# A nanobody against the helical face of an ATP-cone domain

A tyrosine sits at the heart of this site, offering a ring for hydrophobic contact and both a hydroxyl and a backbone for hydrogen bonds. It belongs to the target, an ATP-cone domain-containing protein from Candidatus Saccharibacteria, and the binder is a nanobody. All structures here are computed, and each change in binding reflects how a structure prediction model rates the interface, with nothing measured.

Target sequence: MVDTMLVKRGGGLEAYDPAKLRSSLAAACKSVRAPEGEAETSAALAVARVERWLMGRPEVTTADIRRKAAEALVVYNPEAAYIYQQHKNIS

Starting nanobody: DVQLQESGGGLVQAGGSLRLSCAASGSVDSFDVFGWWRQAPGKEREFVARILAGRYPSLADSVKGRFTISIDSAENTLALQMNRLKPEDTAVYYCFADKYGLYWGQGTQVTVSS

Predicted starting complex, target first:
Amino acid sequence: MVDTMLVKRGGGLEAYDPAKLRSSLAAACKSVRAPEGEAETSAALAVARVERWLMGRPEVTTADIRRKAAEALVVYNPEAAYIYQQHKNIS
Amino acid sequence: DVQLQESGGGLVQAGGSLRLSCAASGSVDSFDVFGWWRQAPGKEREFVARILAGRYPSLADSVKGRFTISIDSAENTLALQMNRLKPEDTAVYYCFADKYGLYWGQGTQVTVSS
Repeated sequence: MVDTMLVKRGGGLEAYDPAKLRSSLAAACKSVRAPEGEAETSAALAVARVERWLMGRPEVTTADIRRKAAEALVVYNPEAAYIYQQHKNIS
Repeated sequence: DVQLQESGGGLVQAGGSLRLSCAASGSVDSFDVFGWWRQAPGKEREFVARILAGRYPSLADSVKGRFTISIDSAENTLALQMNRLKPEDTAVYYCFADKYGLYWGQGTQVTVSS
């Protein structure tokens, strides 16, 4: 359904991978001690929200999708959303 | 589309309690998120509490142990029980829901005097 390409910092293209995004978001939730069921639920819902934004967009940057994922995760786990941004932006 | 209406706000002295209620026009069992955010003067909205998928309550650290969030499916409402209120809890409290999009109530003022 979503066949968006990600434009990486170096200019290369990568196909959007929902499982990779979901795994990253679930990990952020678990890092702030969300139980596994809650973390998986939050990640799934956040991915669905990001995918609604991706519909009709053939290309976005990796920075764009990371920003939208953090914004989506705020709805479900604001603390995890903060950690997701900090981890990607600092380290 | 979802309509949300808050009630129960008001003025209370520090140490007191208030119970906020949010009535929803759609079935609350179908919401992905049902919760509360608040906004104090001059500040951005901040998360207070939510119930995820009708199953997982979560509260901000600043209110844990003092506030309790619950859904009443029979009344189709969300409640926020606020105990041991502090002046820093003064804000407009917004009910919000996620069901294929974000919906916000108009807000209810909570003022905690010292």

Numbering runs sequentially along each chain and follows no antibody scheme. The target's tyrosine is Tyr76, which joins Val74, Val75 and Pro78 in a largely nonpolar patch. A neighbouring helix runs from Glu38 past Thr41, Ser42 and Leu45 to Arg49 and Arg52. The nanobody's CDR2 faces the Glu38 end, CDR1 reaches Leu45 and CDR3 meets Arg49. Every mutation is in the nanobody, and each mutant is built on and compared with the best design so far.

## CDR2 at the Glu38 end of the helix

The mutation p.Tyr56Trp is predicted to improve binding. Tyr56 of CDR2 lies against the target's Gly37 and Glu38, and tryptophan keeps both contacts while reaching Thr41. Glycine leaves the helix surface exposed, which probably suits a broad, flat ring. Trp56 is carried forward.

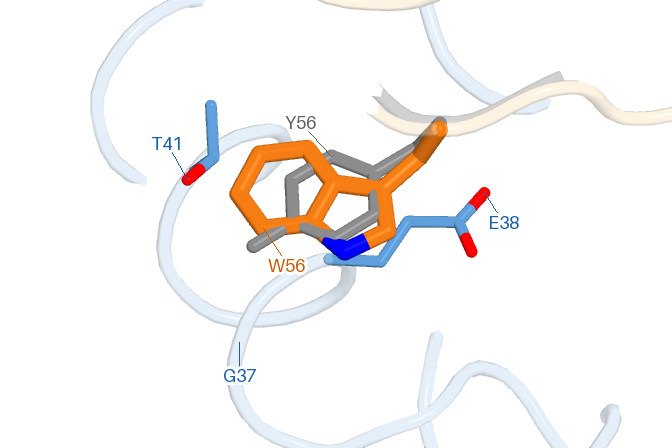
The mutation p.Tyr56Trp beside target Gly37, Glu38 and Thr41, with the old side chain gray, the new one orange and target residues blue. Dashes in these pictures mark polar contacts in a single prediction; only those that persist from model to model count as bonds in the text.

With p.Arg50Tyr + p.Trp56Lys, the nanobody is far less likely to bind, by the model. Its Arg50 had formed a salt bridge with target Glu38 and a hydrogen bond to the Tyr76 backbone, while Trp56 covered the helix. The mutant has no reliable placement, so the two losses cannot be weighed separately.

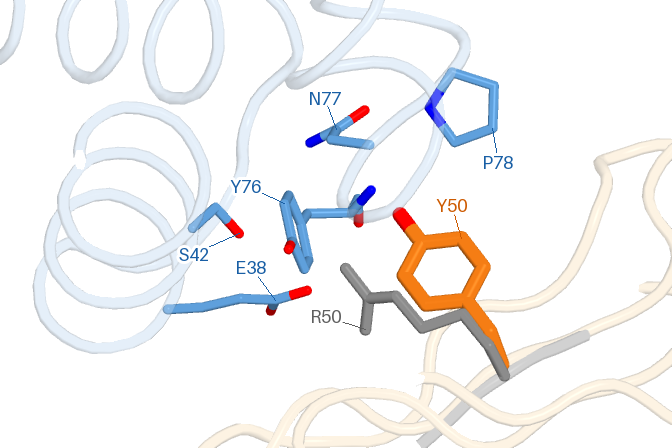
The mutation p.Arg50Tyr, laid onto the earlier pose, with target Glu38, Ser42, Tyr76, Asn77 and Pro78.

## The surface around Leu45 and Val75

The combination p.Asp32Gly + p.Phe96Gly + p.Leu102Pro is expected to reduce affinity sharply. In CDR1, Asp32 rested on target Leu45, which glycine only grazes. In CDR3, Phe96 loses its faint contact with target Val75, and Pro102 gives up leucine's hold on Arg49 and Val75. The binder's Tyr100 gains target Arg52, but its framework Phe47 leaves Pro78. Stripped side chains and altered loop flexibility may both contribute.

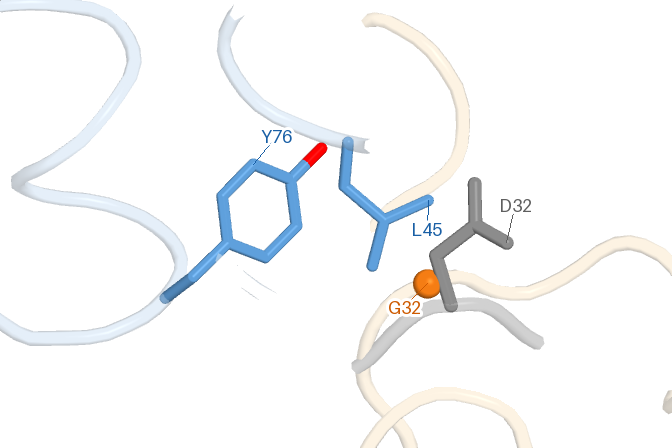
The mutation p.Asp32Gly with target Leu45 and Tyr76.

The conservative pair p.Asp32Glu + p.Leu102Ile is predicted to be harmful. Glu32 still meets target Leu45, Ile102 still meets Arg49 and Val75, and the binder's Phe96 settles more firmly on Val75. The contacts do not explain the decline, and the pair is dropped.

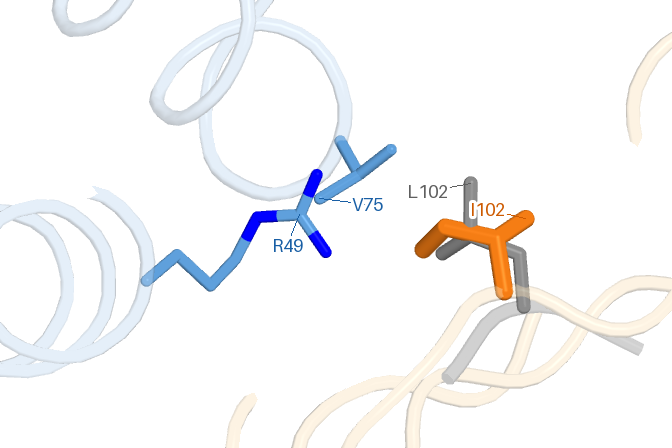
The mutation p.Leu102Ile with target Arg49 and Val75.

## The seam between the helix and Tyr76

On its own, p.Leu52Ile is predicted to impair binding severely. Leu52 of CDR2 nestles among the target's Glu38, Thr41, Ser42 and Tyr76, whereas with isoleucine the model cannot place the nanobody with confidence. The two side chains have the same size, but isoleucine branches nearer the backbone, so shape probably matters here.

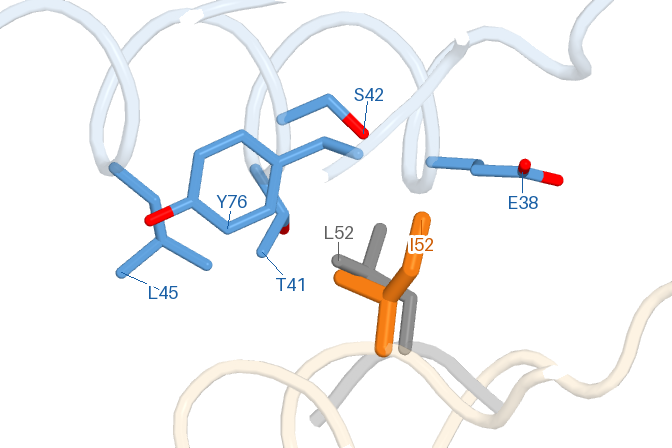
The mutation p.Leu52Ile with target Glu38, Thr41, Ser42, Leu45 and Tyr76.

A large loss of affinity is expected from p.Trp56Phe + p.Leu102Ser. Phe56 reaches the same three target residues as tryptophan, but Ser102 keeps no lasting contact where leucine touched Arg49 and Val75. Again the binder's Phe47 leaves target Pro78 as its Tyr100 gains Arg52. This suggests a shift in seating, though neither mutation is isolated.

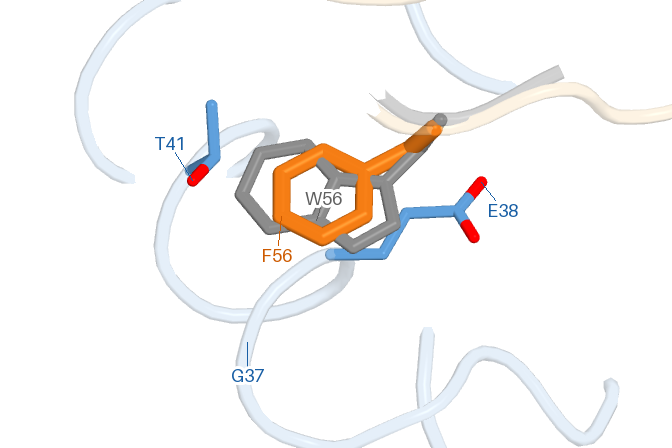
The mutation p.Trp56Phe with target Gly37, Glu38 and Thr41.

By the model, p.Asp32Ser + p.Leu52Phe makes binding much less likely. No dependable pose remains to replace the contacts of Asp32 with target Leu45 and of Leu52 with the seam. A ring may be too bulky for the leucine's place, although the serine could share responsibility.

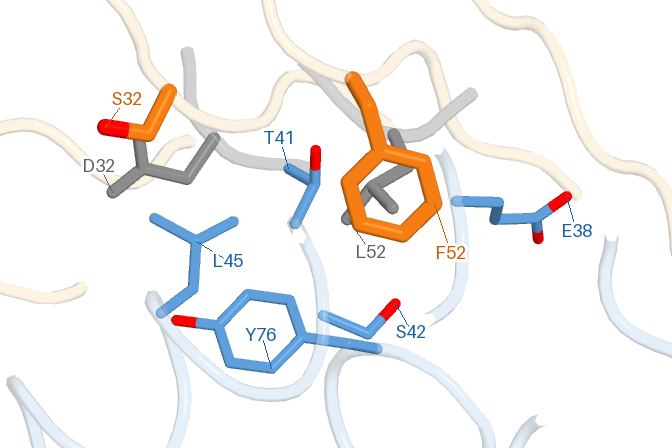
The mutations p.Leu52Phe and p.Asp32Ser with target Glu38, Thr41, Ser42, Leu45 and Tyr76.

## Charges around Glu38

The mutant p.Asp32Ser + p.Arg50Tyr + p.Phe96Leu is predicted to impair binding greatly. The nanobody adopts a different pose. In place of arginine's bonds to target Glu38 and Tyr76, Tyr50 lies on Ala48 and hydrogen-bonds to its backbone and to Glu51. Ser32 moves from target Leu45 to the fringe of Arg52, and Leu96 brushes Leu45 instead of Val75. New hydrogen bonds need not mean a better interface.

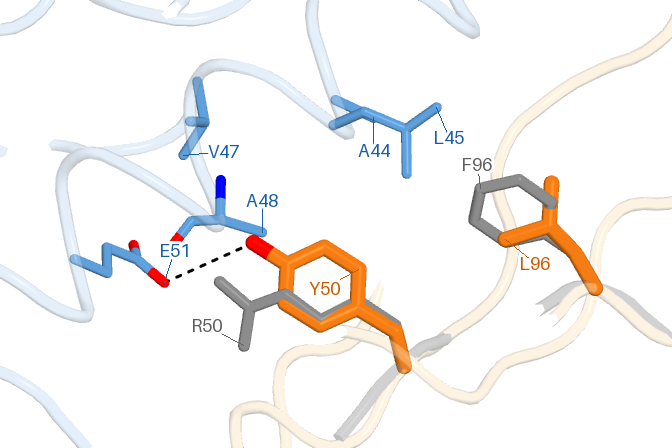
The mutations p.Arg50Tyr and p.Phe96Leu, with the old binder laid onto the new pose, near target Ala44, Leu45, Val47, Ala48 and Glu51.

Together, p.Ser58Arg + p.Leu102Thr are expected to enhance affinity. Ser58 of CDR2 hardly reached target Glu38; the long, positive arginine forms a salt bridge with it, lies against Ala34 and hydrogen-bonds to the backbone of target Val32. Thr102 trades leucine's nonpolar contacts for a hydrogen bond to target Arg49, and the binder's framework Trp37 gains Pro78. Either mutation could account for the gain, and both are kept.

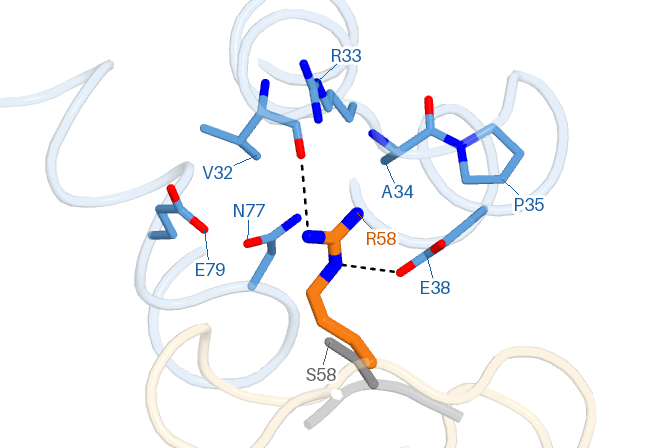
The mutation p.Ser58Arg with target Val32, Arg33, Ala34, Pro35, Glu38, Asn77 and Glu79.

Next, p.Arg50Ile + p.Thr102Ser is predicted to be harmless, leaving binding about the same. Ile50 gives up both of arginine's polar bonds and only skims target Val75, Tyr76 and Pro78, while Ser102 preserves the hydrogen bond to Arg49. The binder's Arg58 and Phe47 gain target Glu79, and its Phe96 gains Val75, perhaps compensating. Arg50 therefore seems replaceable in this setting, but the best design so far retains it and Thr102.

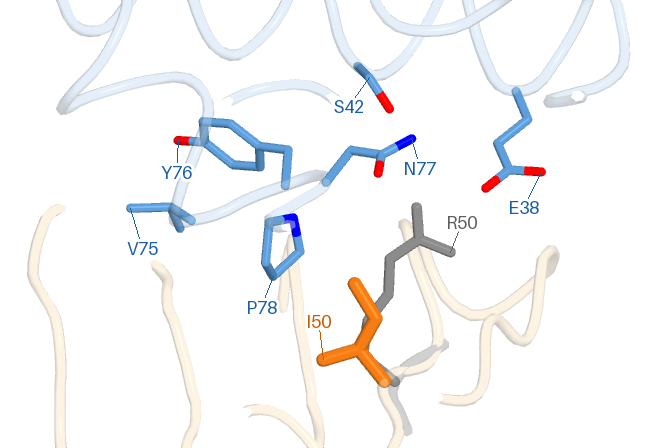
The mutation p.Arg50Ile with target Glu38, Ser42, Val75, Tyr76, Asn77 and Pro78.

Binding becomes less likely, by the model, with p.Trp56Met + p.Arg58Gly + p.Thr102Ile. Met56 misses target Gly37, Gly58 loses all of arginine's contacts, and Ile102 swaps the hydrogen bond for nonpolar contact with Arg49 and Val75. The salt bridge from the binder's Asp98 to Arg49 also goes, as do contacts with target Ser42 and Pro78. Weaker polar pairing at both ends of the site is a plausible cause.

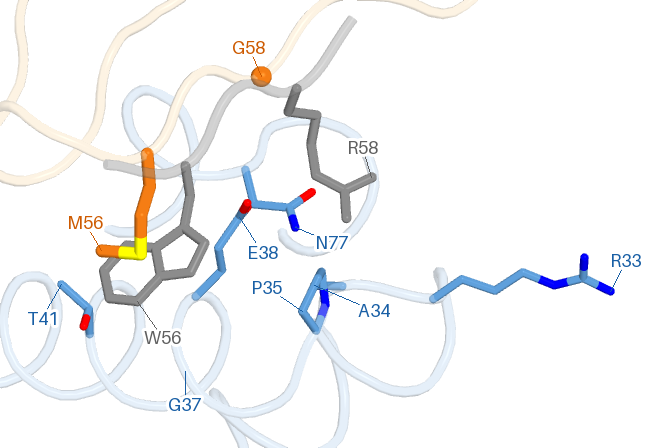
The mutations p.Trp56Met and p.Arg58Gly with target Arg33, Ala34, Pro35, Gly37, Glu38, Thr41 and Asn77.

## Contacts along the helix and across to Tyr76

The pair p.Arg50Phe + p.Asp98Val is predicted to be very harmful. Asp98 of CDR3 had bridged to target Arg49, hydrogen-bonded to Tyr76 and touched Val75; valine keeps only the last. Phe50 leans on Tyr76 without arginine's polar bonds. The hydrogen bonds from the binder's Arg58 and Thr102 vanish too. Nonpolar contact appears a poor substitute for this network.

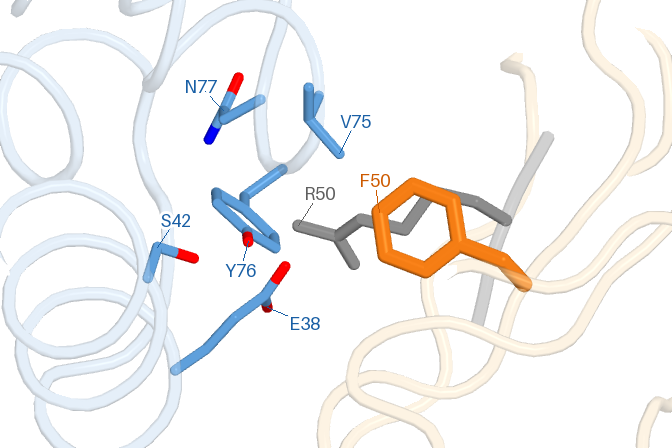
The mutation p.Arg50Phe with target Glu38, Ser42, Val75, Tyr76 and Asn77.

Affinity is expected to fall steeply with p.Asp32Ile + p.Trp56Ser. The binder's Asp32 had touched target Leu45 and its Trp56 had covered Gly37, Glu38 and Thr41, but the model finds no convincing arrangement for the mutant. Serine is probably too small to replace the ring, and isoleucine's part is unresolved.

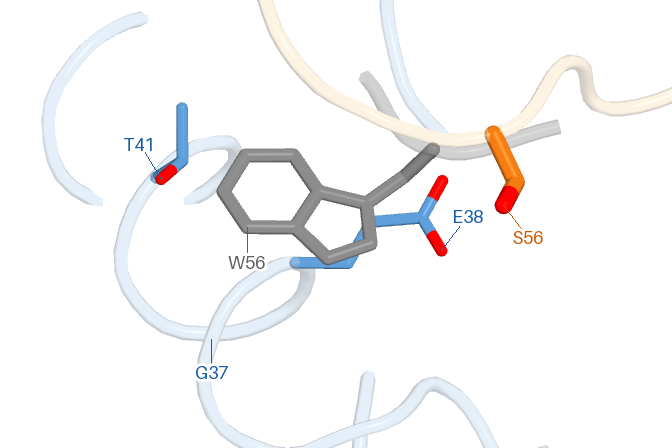
The mutation p.Trp56Ser with target Gly37, Glu38 and Thr41.

For p.Leu52Arg + p.Asp98Asn + p.Thr102Leu, the model predicts badly impaired binding. Its pose is too uncertain to read. Chemically, the mutations put a long, charged side chain into the leucine's seam and remove both the negative charge and the hydroxyl that engaged target Arg49. Any of these could matter.

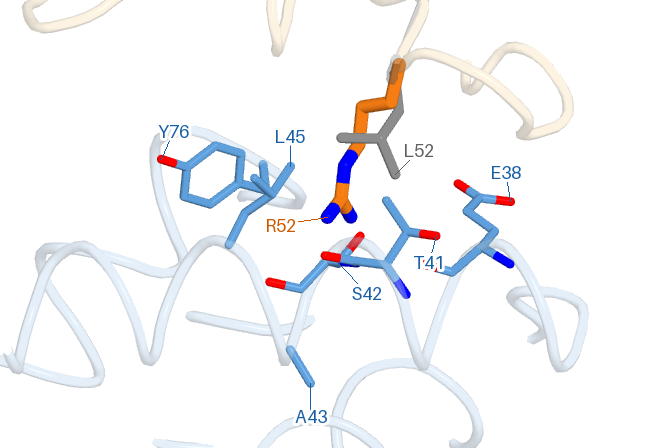
The mutation p.Leu52Arg, laid onto the earlier pose, with target Glu38, Thr41, Ser42, Ala43, Leu45 and Tyr76.

## CDR1 and CDR3 near Leu45, Arg49 and Arg52

The mutant p.Ala53Ile + p.Tyr100Gly + p.Gly101Asp is more likely to bind, by the model. In CDR2, Ile53 makes firm contact with target Thr41, which alanine scarcely reached. In CDR3, Tyr100 only brushed target Arg52, whereas the Gly100 backbone hydrogen-bonds to both Arg49 and Arg52, perhaps because glycine lets the loop bend closer. Asp101 puts a negative charge just within reach of Arg49, where glycine had no stable contact. All three are carried forward, their separate effects unknown.

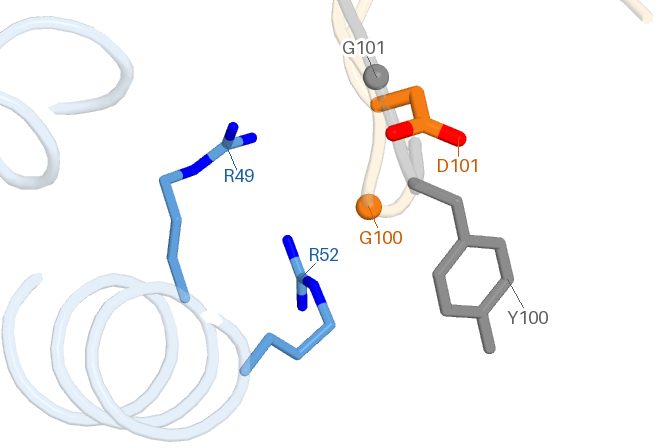
The mutations p.Tyr100Gly and p.Gly101Asp with target Arg49 and Arg52.

The model predicts that p.Asp32Ser + p.Phe96Lys is harmful. Ser32 loosens the contact with target Leu45 and only grazes Tyr76, while Lys96 stays as marginal to Val75 as phenylalanine was. The binder's Arg58 gains contacts with target Val32 and Glu79, but its Trp37 loses Val74. A looser fit over the nonpolar surface may outweigh those gains.

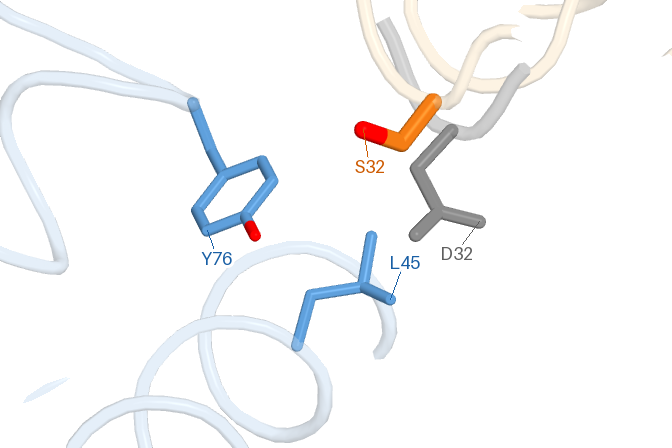
The mutation p.Asp32Ser with target Leu45 and Tyr76.

Reduced affinity is expected from p.Asp98Met + p.Gly100Glu. Met98 touches target Arg49, Val75 and Tyr76 but makes neither aspartate's salt bridge nor its hydrogen bond. Glu100 keeps the backbone bond to Arg49 and loses the one to Arg52, and the binder's Trp37 leaves Pro78. The new negative charge forms no replacement salt bridge, suggesting that placement matters as much as charge.

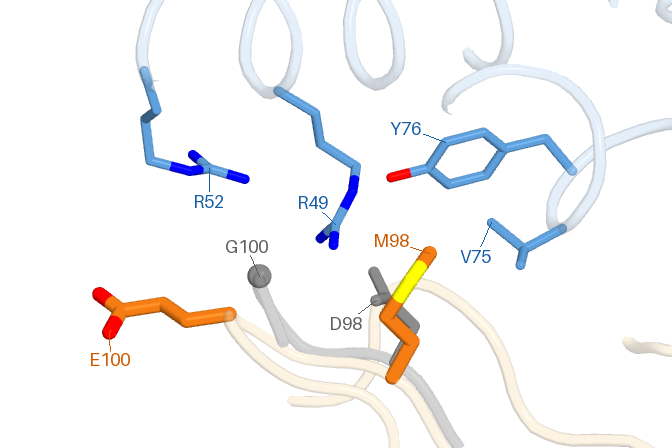
The mutations p.Asp98Met and p.Gly100Glu with target Arg49, Arg52, Val75 and Tyr76.

## The whole interface

The best design overall carries p.Ala53Ile + p.Tyr56Trp + p.Ser58Arg + p.Tyr100Gly + p.Gly101Asp + p.Leu102Thr. It is far more likely to bind than the starting nanobody, by the model, and its interface is predicted with confidence.

Final nanobody: DVQLQESGGGLVQAGGSLRLSCAASGSVDSFDVFGWWRQAPGKEREFVARILIGRWPRLADSVKGRFTISIDSAENTLALQMNRLKPEDTAVYYCFADKGDTYWGQGTQVTVSS

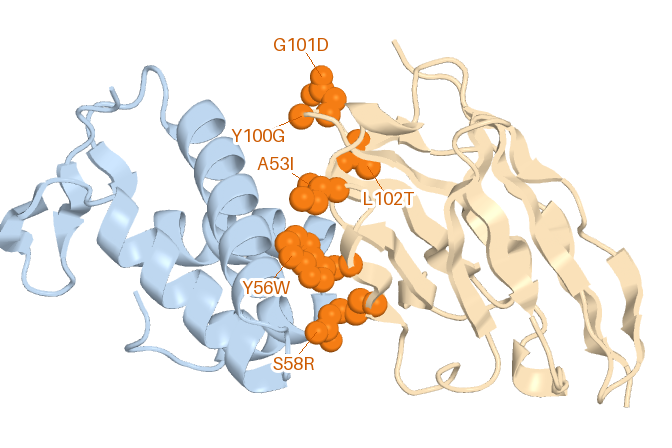
The final complex, with the target pale blue, the binder pale orange and side chains that differ from the start as orange spheres.

The predictions favor a nonpolar centre flanked by complementary charges. In the binder, Leu52 fills the seam beside target Tyr76, while Val33, Trp37 and Phe47 cover the patch from Val74 to Pro78. Tryptophan at binder position 56 covers the helix from Gly37 to Thr41, joined at Thr41 by Ile53. Only the preferences at 52 and 56 rest on single mutations.

Target Glu38 is best met by arginine, at binder positions 58 and 50, though isoleucine at 50 is tolerated in one mutant with Arg58. Target Arg49 and Arg52 suit Asp98 and an accessible backbone at Gly100. A small hydroxyl side chain at 102 works alongside Trp56 and Arg58, although its hydrogen bond is not evident in the final model. Asp32 is worth keeping against target Leu45, since every mutant that changes it fares worse, always with other mutations present.

The predictions argue against reshaping Leu52, even to isoleucine. They also disfavor combinations that replace Trp56 with something smaller, put an aromatic ring at 50 or remove the charge of Asp98.